Interviewer: How does a small helical binder cover a surface that mixes greasy side chains with long, positively charged ones? That is the problem at this site on a bacterial anti-sigma factor antagonist.

The target: MTNYQSRLRIKKVDDVTRVEFIDRNILDEGNIQAIGEEITDLIDQETVPKLLISFANVDHLSSSALGTLITISRRVKNRGGELRLSDIDPQIYDVFVITRLNKIFDIHETSEDAIKSFQA

The starting 69-residue minibinder: DDEDEREKFIFKILREALKRIAKNLKEDPDDEDFKEIFFDLLEDLFELARNFNEEEREEFRELLRKLYQ

The predicted pose of the binder on its target:
Amino acid sequence: MTNYQSRLRIKKVDDVTRVEFIDRNILDEGNIQAIGEEITDLIDQETVPKLLISFANVDHLSSSALGTLITISRRVKNRGGELRLSDIDPQIYDVFVITRLNKIFDIHETSEDAIKSFQA
Amino acid sequence: DDEDEREKFIFKILREALKRIAKNLKEDPDDEDFKEIFFDLLEDLFELARNFNEEEREEFRELLRKLYQ
Repeated sequence: MTNYQSRLRIKKVDDVTRVEFIDRNILDEGNIQAIGEEITDLIDQETVPKLLISFANVDHLSSSALGTLITISRRVKNRGGELRLSDIDPQIYDVFVITRLNKIFDIHETSEDAIKSFQA
Repeated sequence: DDEDEREKFIFKILREALKRIAKNLKEDPDDEDFKEIFFDLLEDLFELARNFNEEEREEFRELLRKLYQ
């Protein structure tokens, strides 16, 4: 039961897996593959995953991170699950709008709002 | 200078998003949301290309070629 240093903070709230990032630059190009693999493992642990990714600690979003988020969304959807994003800073939200990804991600202002949205 | 850096950033994120969406459409061609976004992003890239230098034009041509693989 020895754990290596995780790049994520993970907390279950009811049946929702809430993910937060430890470092402000965690979604930079050098980290994104490892983060993607860690989140993919969380998705694969459940038959019908309910996943919330909070961006509260994120100051920068690389183009590679966008690609990884798309992959995560598809993997959750393929398992019949649900994905929510929250706490996205306005500068980072502009990236979602520019790429039209705000149309495919279910984005909420706060993690509390996002958690409530799973009950609809 | 700042506008050039913003346009380079926009080109980079549009390119990455389009590549990833195209990959997913090969696996699920009937995804209507991804189809709509694919053409929206492509239209934005053509608009941005009006101001491309030769290096950027070559990168855009290469992107288009890969989308048809």

Designer: It lays its first helix over target L66, V95, I98 and T99, while acidic residues in the following loop and second helix meet target R74, K77, R100 and K103. All structures and outcomes here are model predictions, so experiments might show something different. Each design is compared with the incumbent, the best so far.

Interviewer: What does E16P/I21L do in the first helix?

Designer: The predicted effect is strongly negative. E16 originally rests on target S63, and I21 grazes target I70 and L101, but now no reliable bound arrangement emerges. Proline disrupts helices, making it the likelier, though unproven, cause.

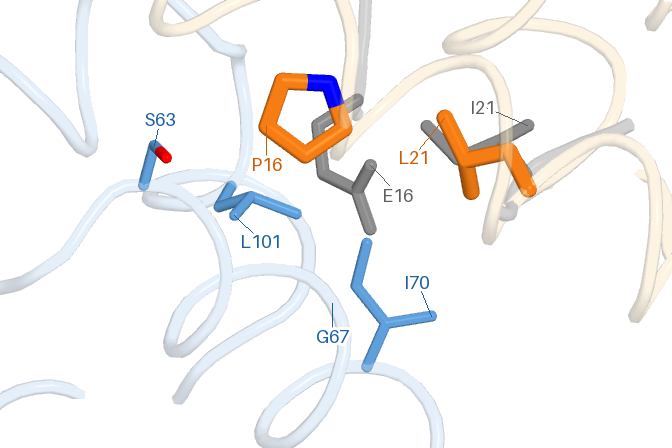
E16P/I21L near target S63, I70 and L101, with old side chains gray, new ones orange and target residues blue. In every panel, a dashed line is a polar contact in that particular model; the text goes by what most predictions agree on, which may be fewer bonds.

Interviewer: And I13Y/F34Q, one in each helix?

Designer: The predicted effect is neutral, so the starting design stays. Y13 trades some of isoleucine's nonpolar contacts for hydrogen bonds to the target backbone at L61 and S63. Q34 largely gives up phenylalanine's packing against target I70, R74 and I104. A gain may be cancelling a loss.

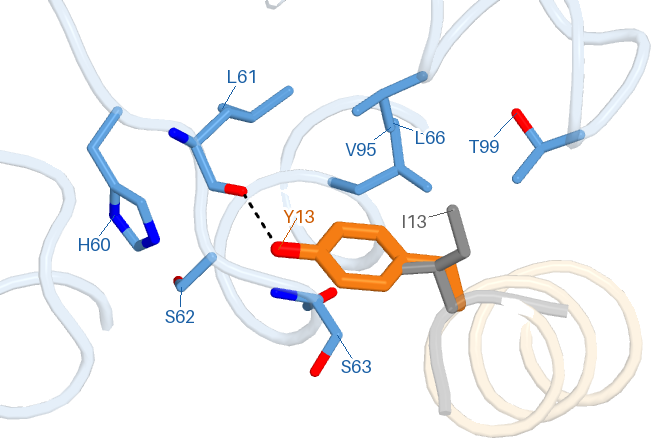
I13Y beside target L61, S62, S63 and V95.

Interviewer: What about E16R/F34A?

Designer: Here the predicted effect is strongly negative, with no dependable complex. One mutation reverses the charge beside target S63; the other strips the ring from target I70, R74 and I104. Either could be responsible.

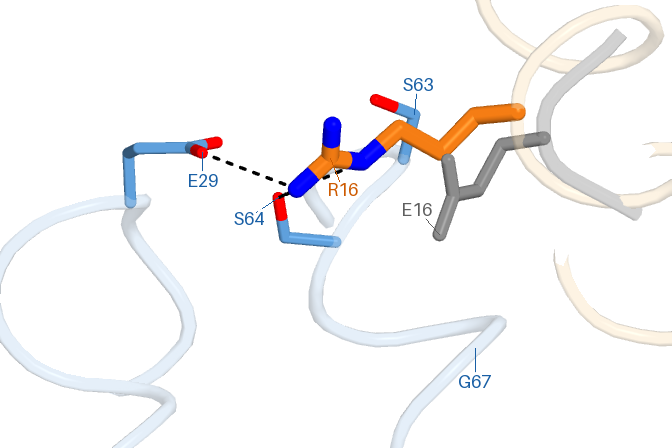
E16R near target S63, S64 and G67.

Interviewer: Suppose the pair is I10S/E16R, both in the first helix?

Designer: Again the predicted effect is strongly negative, and the binder's placement is uncertain. I10 only brushes target I98, though serine could weaken the helix. Two such results cast suspicion on R16, but it never appears alone.

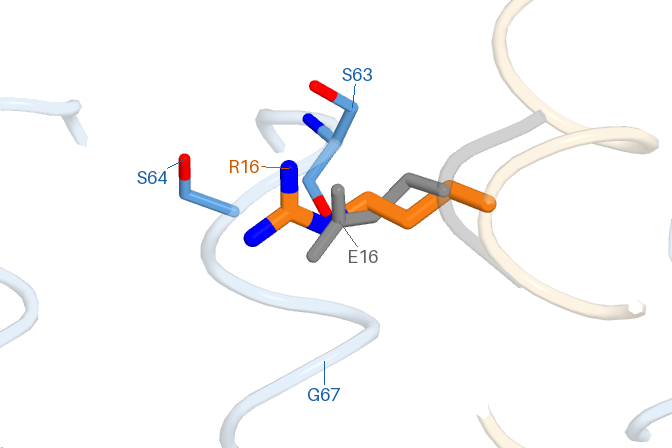
E16R with target S63, S64 and G67.

Interviewer: How does F9I/I21S fare in that helix?

Designer: Its predicted effect is negative. F9's contact with target V95 disappears, S21 holds no lasting contact, and binder I13 lets go of target S63, L66 and I98. Shrinking two nonpolar side chains seems to loosen the helix's seating.

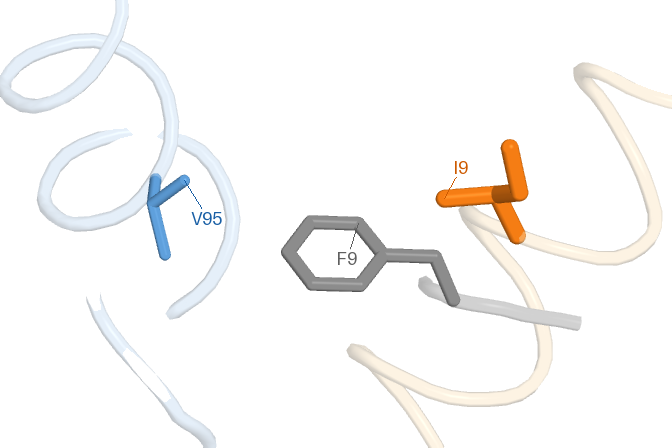
F9I beside target V95.

Interviewer: And I13Y by itself?

Designer: The predicted effect is positive, making this the incumbent. Isoleucine touches target S63, L66, V95, I98 and T99; tyrosine packs against S62, S63 and V95 and hydrogen-bonds to the L61 backbone. A ring with a hydroxyl appears to suit this border between greasy surface and polar loop. It also implies that F34Q cancels this benefit in the earlier pair.

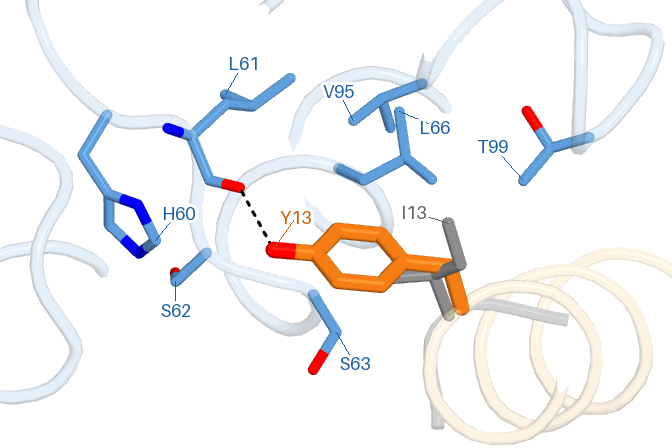
I13Y among target L61, S62, S63 and V95.

Interviewer: What happens with I10Y/Y13N?

Designer: A large negative effect is predicted, and no convincing complex forms. Asparagine can hydrogen-bond but lacks tyrosine's reach toward target L61, while Y10 adds bulk where isoleucine meets target I98. Their shares can't be separated.

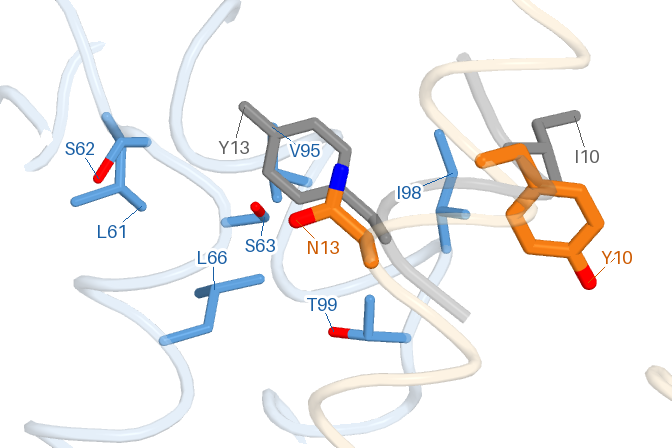
I10Y/Y13N near target L61, S63, V95 and I98.

Interviewer: Take D28E/I37S, in the loop and second helix.

Designer: The predicted effect is strongly negative. D28 has no stable contact in the incumbent, and E28 merely skims target R74 and N78. S37 keeps target I104 but loses isoleucine's contact with R100. Lost nonpolar cover is a plausible cause.

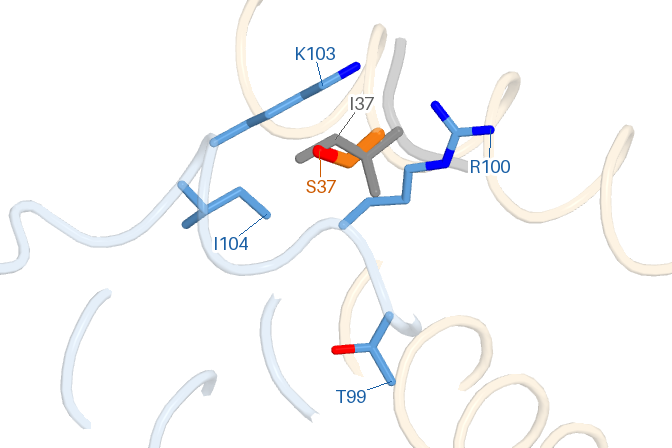
I37S facing target R100 and I104.

Interviewer: What about E27D/L41T, one per helix?

Designer: That gives a negative predicted effect. Position 27 goes from no lasting contact to grazing target R74. L41 lies against target T99 and R100, which threonine hardly reaches. Threonine is shorter and less comfortable in helices, so I suspect that mutation.

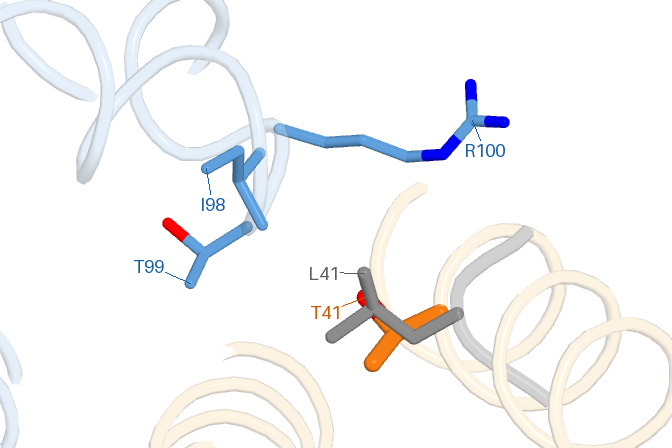
L41T near target I98, T99 and R100.

Interviewer: And L45M, further along the second helix?

Designer: The predicted effect is neutral, and the incumbent stands. Neither side chain engages the target steadily, and the two are similar in size and greasiness. Binder L14 loses target I98 without apparent cost.

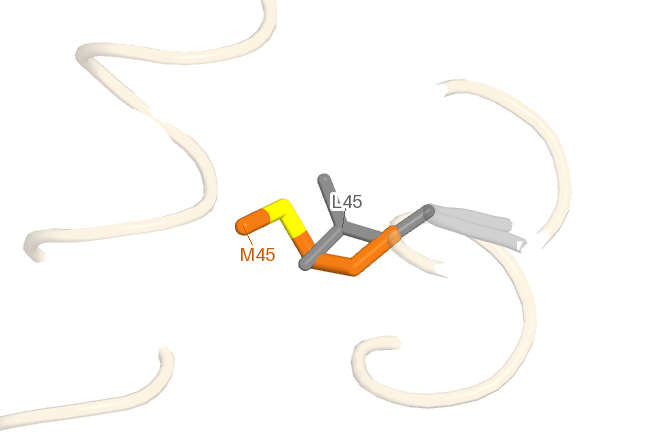
L45M, with no target residue close enough to draw.

Interviewer: How about A17E/D40Q, again in both helices?

Designer: The predicted effect is strongly negative, with no trustworthy placement. A17 sits against target T99, where glutamate would probably force bulk and charge into a tight space. Q40 also gives up the charge behind D40's salt bridges to target R100 and K103.

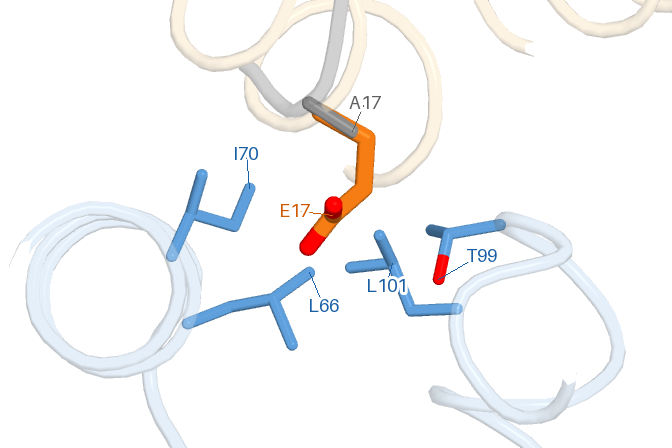
A17E overlaid on the earlier design's pose, near target L66, T99 and L101.

Interviewer: What does I37Y do?

Designer: Its predicted effect is negative. Tyrosine retains isoleucine's contacts with target R100 and I104, adds L101 and hydrogen-bonds to the T99 backbone. But binder A17 loses target T99, L14 loses I98, and D40 loses its bridge to R100. The ring may be wedging its neighbours away.

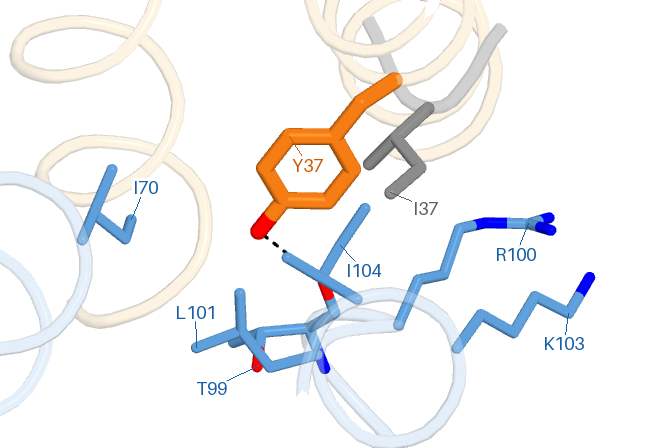
I37Y among target T99, R100, L101 and I104.

Interviewer: And E16V/D40A?

Designer: Neutral is the predicted effect, so neither is kept. V16 touches target S63 as glutamate does. A40 still meets target R100 but forms neither salt bridge, while binder E27 picks up one with target R74. These two acids look dispensable, which points toward A17E as the trouble in A17E/D40Q.

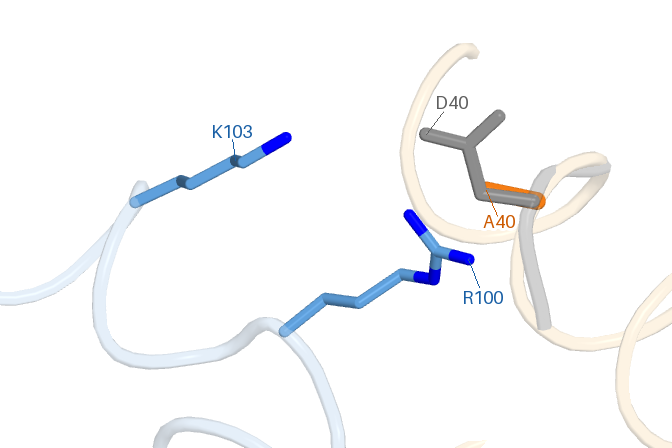
D40A beside target R100 and K103.

Interviewer: What about R20G/N24S in the first helix?

Designer: The predicted effect is positive, and both mutations join the incumbent. R20's hydrogen bonds to target T71 and the G67 backbone vanish, and glycine scarcely touches that surface. S24 hydrogen-bonds to target R74, where asparagine only packs. Binder I21 now reaches target I70 and I104, and Y13 reaches L66, although L14 and F34 lose contacts. Less bulk may let the helix settle differently, but neither mutation can be credited alone.

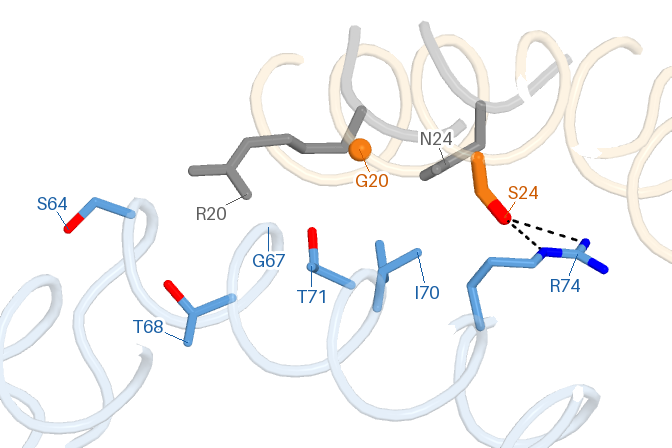
R20G/N24S facing target G67, I70, T71 and R74.

Interviewer: And L41Y in the second helix?

Designer: The predicted effect is strongly negative. Tyrosine hydrogen-bonds to the target T99 backbone but drops leucine's contact with R100. Binder I21 also loses target I104, and S24 its bond to R74. Together with the threonine design, this suggests that leucine's size and shape matter.

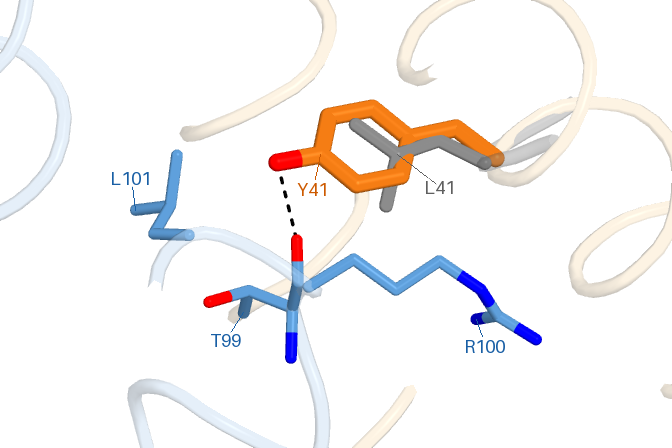
L41Y near target T99, R100 and L101.

Interviewer: What comes of I21V/I37V?

Designer: A positive effect is predicted, so the pair is carried forward. V21 touches target I70 and I104 more lightly than isoleucine, while position 37 goes from meeting target I104 alone to R100 and K103 as well. Binder A17 gains target L101, and Y13 adds a hydrogen bond to the S63 backbone. Trimming a carbon from each while staying nonpolar may allow a closer fit.

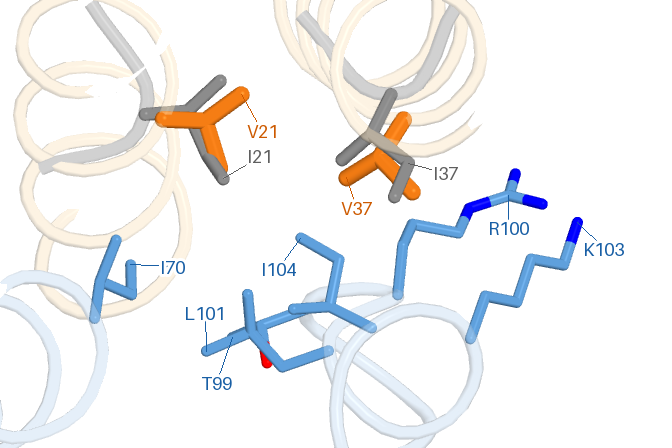
I21V/I37V near target I70, R100, K103 and I104.

Interviewer: And L14R/E27V in the first helix?

Designer: The predicted effect is strongly negative, leaving the bound arrangement unresolved. Arginine puts charge where L14 skims target I98 and T99. Valine cannot make E27's hydrogen bond to target N78, and removes an acid lying against R74. Either might explain it.

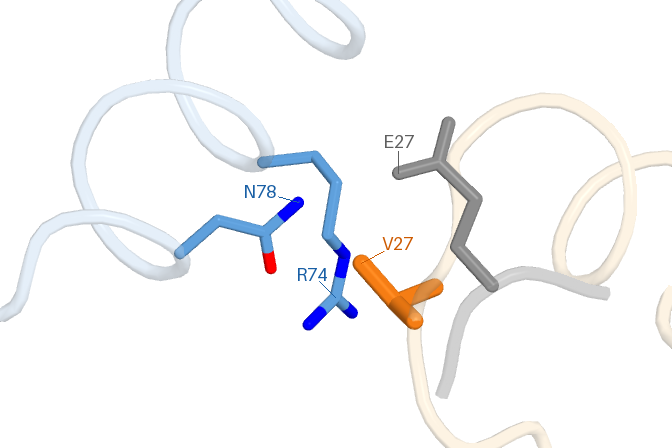
E27V overlaid on the earlier design's pose, beside target R74 and N78.

Interviewer: Which design comes out best overall?

Designer: The one carrying I13Y/R20G/I21V/N24S/I37V, with a confidently modelled interface and a large positive predicted effect relative to the start.

Its sequence: DDEDEREKFIFKYLREALKGVAKSLKEDPDDEDFKEVFFDLLEDLFELARNFNEEEREEFRELLRKLYQ

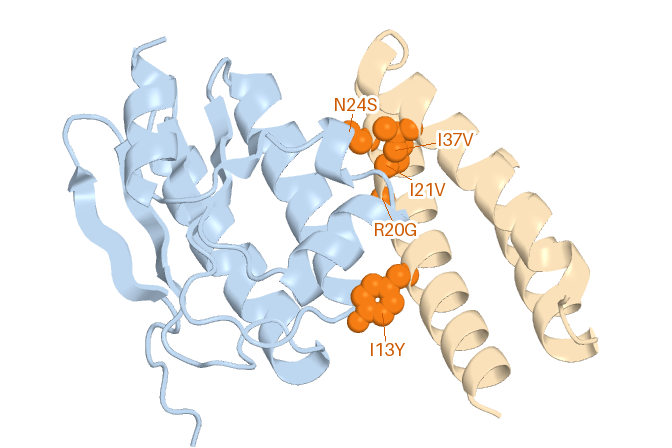
The final complex, with the target pale blue, the binder pale orange and side chains that differ from the start as orange spheres.

Interviewer: So what does this target want from a binder?

Designer: The predictions favor tyrosine at binder position 13, bonding to the backbone of target L61 and S63 while covering L66 and V95. They favor compact nonpolar side chains in the middle, with alanine at 17 against target T99 and L101 and valines at 21 and 37, plus F34 against target I104 and L41 against T99 and R100. Small residues at 20 and 24 do well together. Around the rim, binder E27, D28 and D31 meet target R74, D31 also pairs with K77, and D44 pairs with R100, whereas D40's charge looks optional.

The predictions argue against tyrosine at 37 or 41, despite the added hydrogen bond, and against glutamine at 34. With less certainty, since these come in pairs, they disfavor proline or arginine at 16, charge at 14 or 17, and small polar residues at 13, 21, 37 or 41.